The starting design was a 65-residue minibinder that laid its strands and loops against a helical face of its target, citrate lyase acyl carrier protein.

Target sequence: MKITKVAVAGTLESSDVQVRVQPFDSLDIEINSSVAKQFGEQIEATVREVLAKLGITAAQVIVEDKGALDCVLQARVKAAAMRATDEAINWEAVL

Starting binder: GLLFKLKKRQYEKVDEYLYIAKPGNYVVVLAYDEKDFKDPNYKPFVMDMKTGGAFQVKRKDLEEV

Binder residues L30, A31, F45 and M47 covered the target helix from C71 to M82, while the binder's V28, M47 and M49 gathered around target W91. Binder E12 formed salt bridges with target R76 and R83, and binder Y19 and V14 rested on target R83 and V8, respectively. Backbone hydrogen bonds joined binder L30 to target K78 and binder G52 to target R83.

All structures and outcomes here were computed, with no experiment behind them. Each step was compared with the baseline, the best design up to that point.

The first step was Q56R, and predicted binding suffered. The binder's glutamine had occupied a strand without lasting target contact, and the arginine variant could not be placed reliably on the target. Added positive charge may have been unwelcome near a helix already rich in it, though no contact demonstrated this.

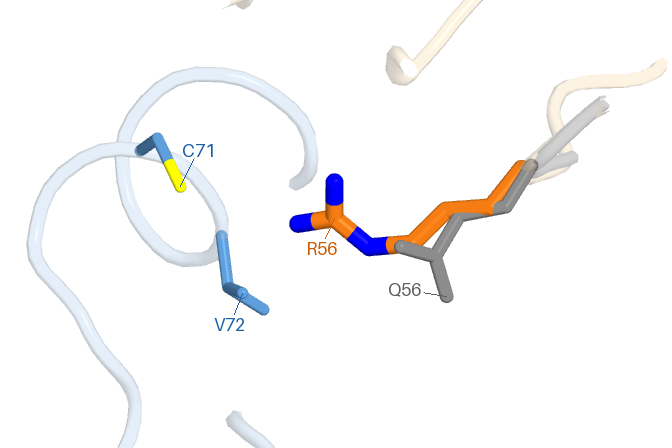
Q56R overlaid on the earlier pose near target C71 and V72, with the old side chain gray, the new one orange and target residues blue. The close-ups each come from a single predicted structure, whose polar contacts are dashed; the description keeps to bonds found in a majority of the models.

After L30S, the binder was expected to bind more loosely. The loop leucine had lain against target A75 and K78, whereas serine left no dependable binding arrangement. A small polar side chain probably could not cover this nonpolar patch.

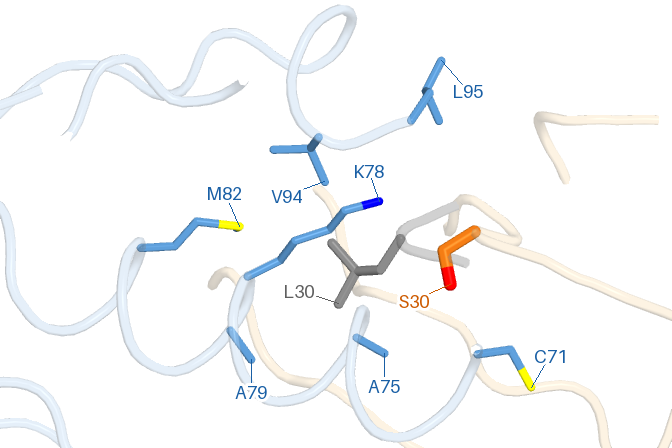
L30S beside target C71, A75, K78, A79, M82, V94 and L95.

Modelled binding after D48L deteriorated. The binder's aspartate, on the strand beside M47, had made no regular contact with the target, yet replacing it left the docking uncertain. The contacts did not explain why, and the starting design remained the baseline.

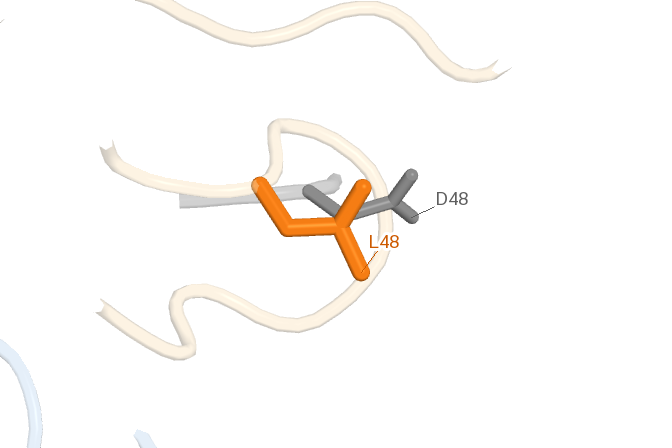
D48L, with no target residue near enough to be drawn.

With D15E, predicted binding improved. Aspartate in this binder loop had found no stable partner, but glutamate formed a salt bridge with target R20. One extra methylene apparently brought the same charge within reach, and E15 entered the baseline.

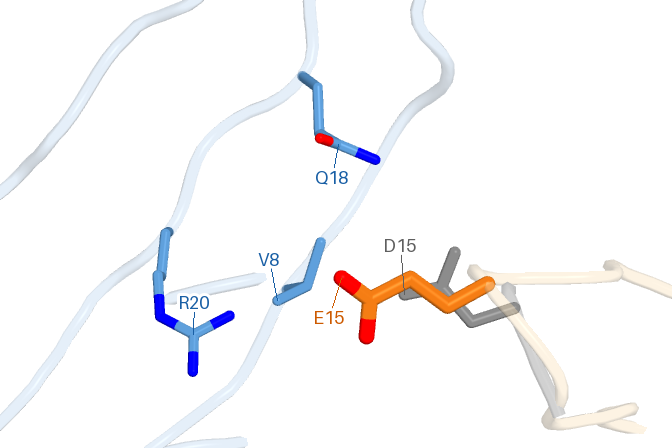
D15E beside target V8, Q18 and R20.

After G1Q/L18Y/G52L, the binder was predicted to bind far more tightly. Its terminal G1 had only grazed target W91 and E92, and Q1 held no lasting contact, nor did either residue at strand position 18. Binder L52 kept the backbone hydrogen bond to target R83 and added packing against R83, I89 and W91. Filling the space left by glycine was a plausible source of the gain, although this step alone could not separate the three substitutions. All were carried forward.

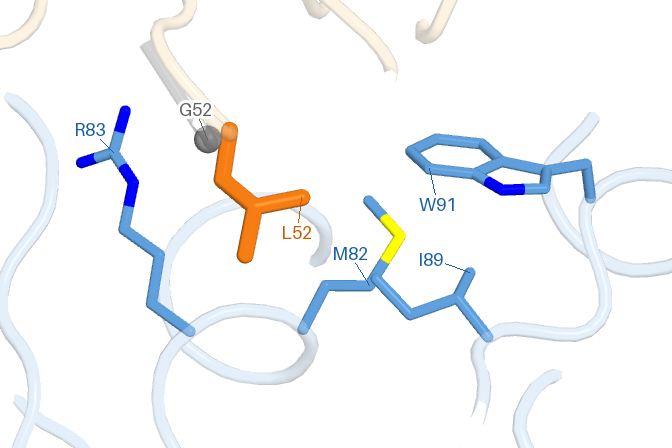
G52L among target M82, R83, I89 and W91.

Computed binding after Y19N remained comparable. The tyrosine on this binder strand had leaned on target R83, which the shorter asparagine scarcely reached. The ring's packing therefore seemed dispensable, but with nothing gained, the baseline kept Y19.

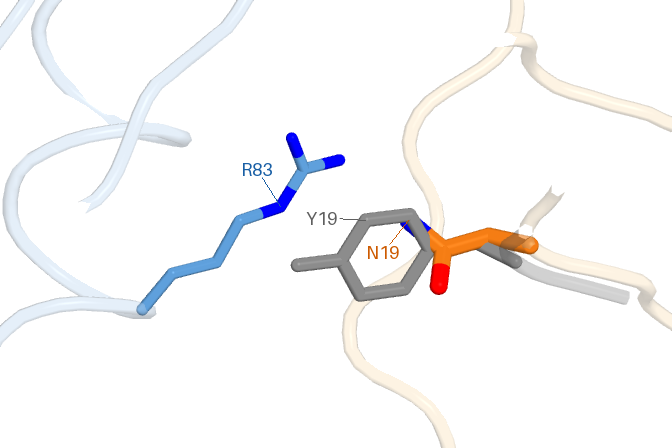
Y19N next to target R83.

When Q56R was tried on this newer baseline, predicted binding suffered. Where glutamine had lacked a regular partner, arginine just brushed target V72, and binder L30 lost its packing against target K78. The arginine found no salt bridge, so it may have disturbed the fit while offering little in return. It was again set aside.

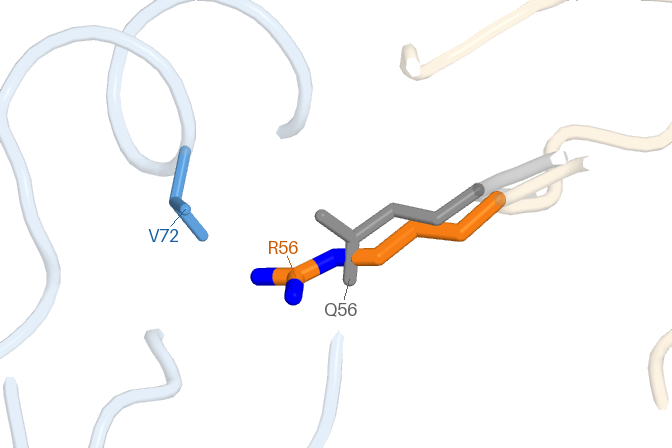
Q56R next to target V72.

After L52D, the binder was expected to bind far more loosely. Leucine had nestled among target R83, I89 and W91, and with aspartate no trustworthy complex emerged. A nearby arginine can make an acid look attractive, but the cost of stripping water from a charge in this largely hydrophobic site probably outweighed any attraction.

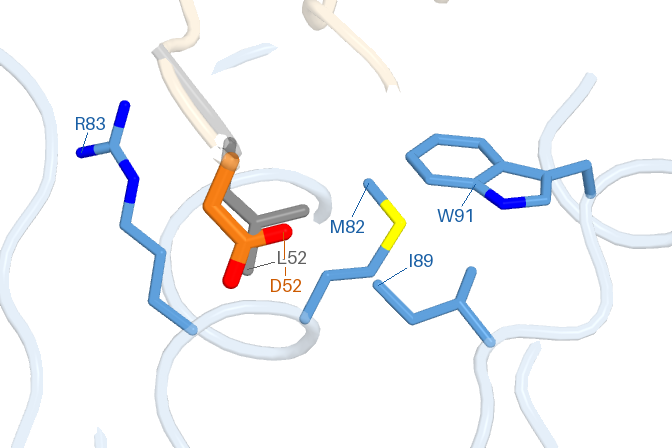
L52D overlaid on the earlier pose among target M82, R83, I89 and W91.

Modelled binding after E15Y stayed about level. The binder loop exchanged its salt bridge to target R20 for packing against target V8 and a hydrogen bond to target Q18. Since glutamate and tyrosine both found partners where aspartate had not, reach seemed more important here than charge. The baseline retained E15.

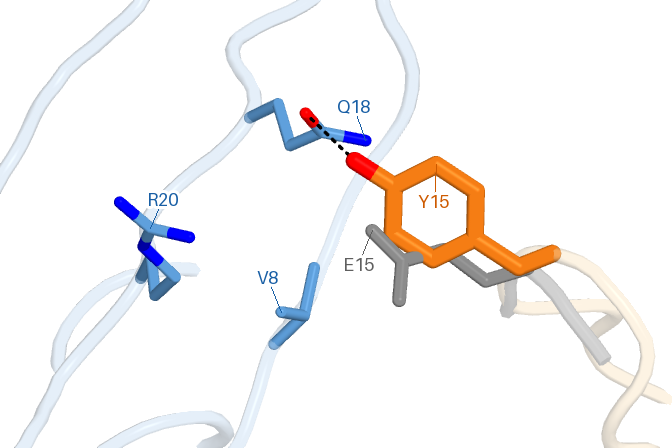
E15Y beside target V8, Q18 and R20.

With M49V, predicted binding was essentially unaffected. Methionine and valine both touched target W91 from this binder loop, suggesting that a smaller nonpolar side chain could do the same job. M49 stayed.

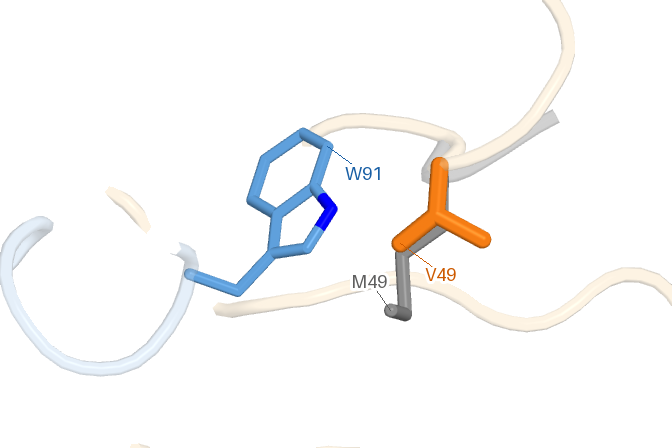
M49V next to target W91.

After E12Q/V14A/L30F, the binder was predicted to hold the target far more loosely. On the binder strand, neutral Q12 lost the salt bridges to target R76 and R83, and A14 no longer reached target V8. In the loop, F30 kept leucine's contacts and added target M82 and V94. Elsewhere, binder E15 gained contacts with target A9 and G10, while binder Y19, A31 and F45 parted from target R83, C71 and R76, respectively. Lost charge pairing, lost packing or a shift forced by the larger ring could each have contributed, and none of the substitutions was kept.

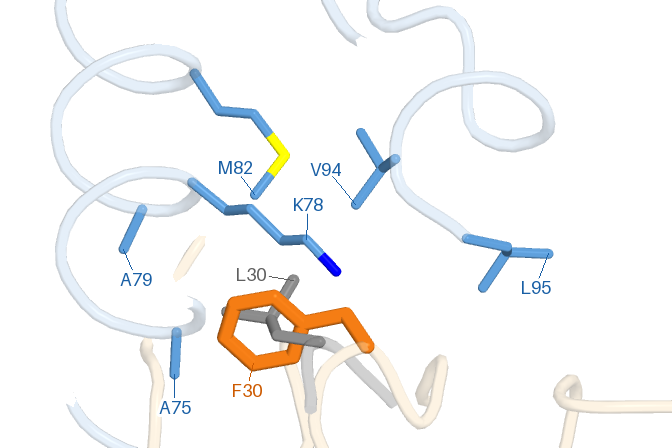
L30F beside target A75, K78, A79, M82, V94 and L95.

Computed binding after Y17E remained comparable. Neither side chain at this binder strand position engaged the target consistently, which probably explained why so large a chemical change mattered so little. The baseline was unchanged.

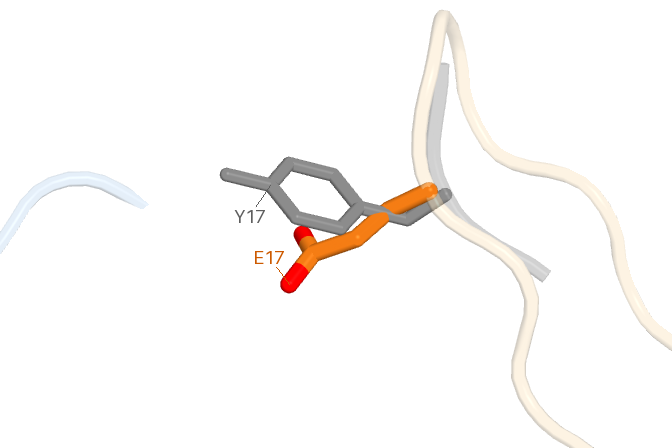
Y17E, with no target residue close enough to appear.

With F45I, predicted binding improved. Isoleucine met the same target residues as phenylalanine, namely V72, A75 and R76, but other contacts rearranged. Binder L30 traded its packing against target K78 for A79 and M82, and binder E12 gave up its salt bridge to target R76. The compact, beta-branched side chain, well suited to a strand, may have let the binder settle better on the helix. I45 joined the baseline.

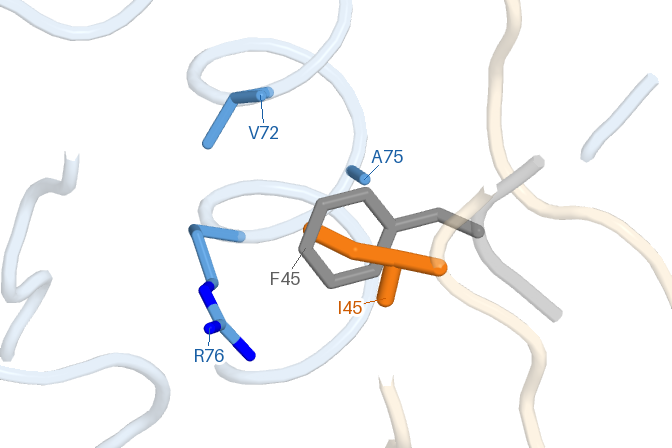
F45I against target V72, A75 and R76.

After the reversion L52G, the binder was expected to bind more loosely. Glycine preserved the backbone hydrogen bond to target R83 but lost the packing against R83, I89 and W91. This isolated one of the three earlier joint substitutions and showed that the leucine contributed in its own right, at least on this baseline. L52 was retained.

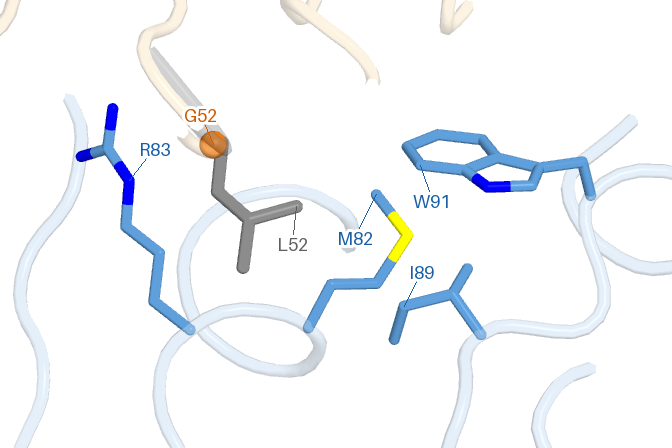
L52G among target M82, R83, I89 and W91.

Modelled binding after Y19D deteriorated sharply. Aspartate replaced tyrosine's packing against target R83 with a salt bridge, but binder E12 lost its own bridge to that arginine, paired with target R76 instead and came close to the like charge of target D16. Because neutral asparagine had been tolerated earlier, the added charge was a likelier cause than the missing ring. The two binder acids appeared to compete for one partner.

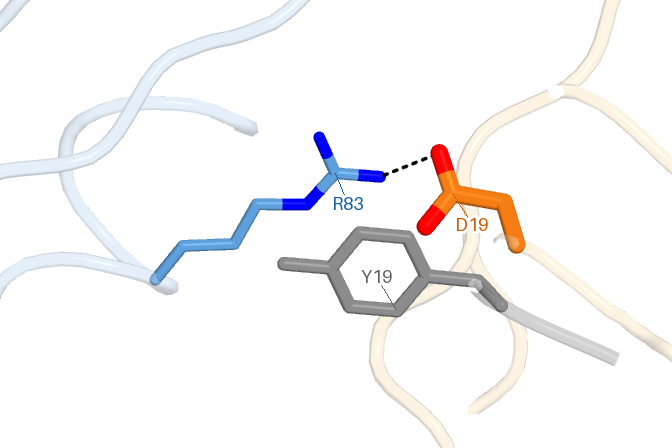
Y19D next to target R83.

With L52W, predicted binding suffered greatly. Tryptophan still touched target I89 and W91 and also reached A79, M82 and V94, but it lost both the packing and the backbone hydrogen bond to R83. Despite some new contacts elsewhere, binder L30 also lost its hydrogen bond to target K78 and its contact with A79. The bulky ring probably pushed the binder out of register, and the baseline kept leucine.

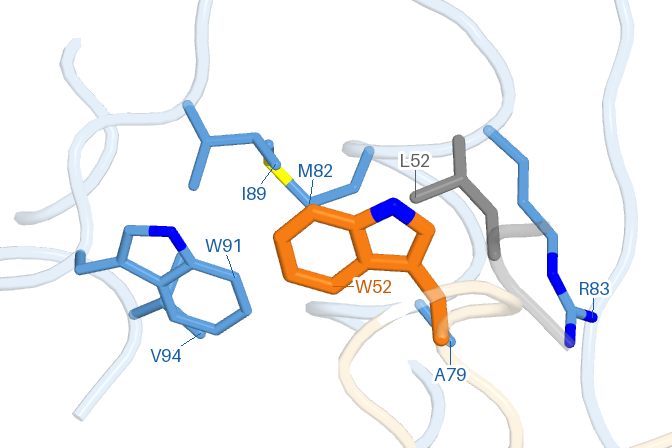
L52W among target A79, M82, R83, I89, W91 and V94.

The best design overall carried G1Q/D15E/L18Y/F45I/G52L. It was predicted to bind far better than the starting design, with a confidently modelled interface.

Final binder: QLLFKLKKRQYEKVEEYYYIAKPGNYVVVLAYDEKDFKDPNYKPIVMDMKTLGAFQVKRKDLEEV

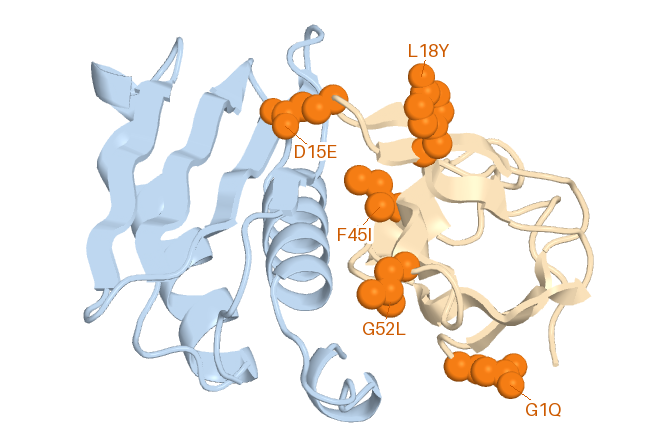
The whole final complex, with the target pale blue, the binder pale orange and side chains that differ from the start as orange spheres.

Against this target, the predictions favored a hydrophobic surface built from side chains of fitting size. Binder L30, A31, I45 and M47 covered the target helix, while binder V28, M47, M49 and L52 surrounded target W91. Leucine outperformed glycine, aspartate and tryptophan at binder position 52, isoleucine outperformed phenylalanine at 45, and methionine or valine served at 49. The favored arrangement also kept the backbone hydrogen bonds from binder positions 30 and 52 to target K78 and R83.

Around that core, the predictions favored a side chain with reach at binder position 15, either glutamate or tyrosine, and a neutral one at 19. The best design kept binder E12 paired with target R83 and binder V14 against target V8, although neither was tested alone. The binder changes to avoid were serine at 30, charge or excess bulk at 52, an acid at 19, arginine at 56 and, for unexplained reasons, leucine at 48.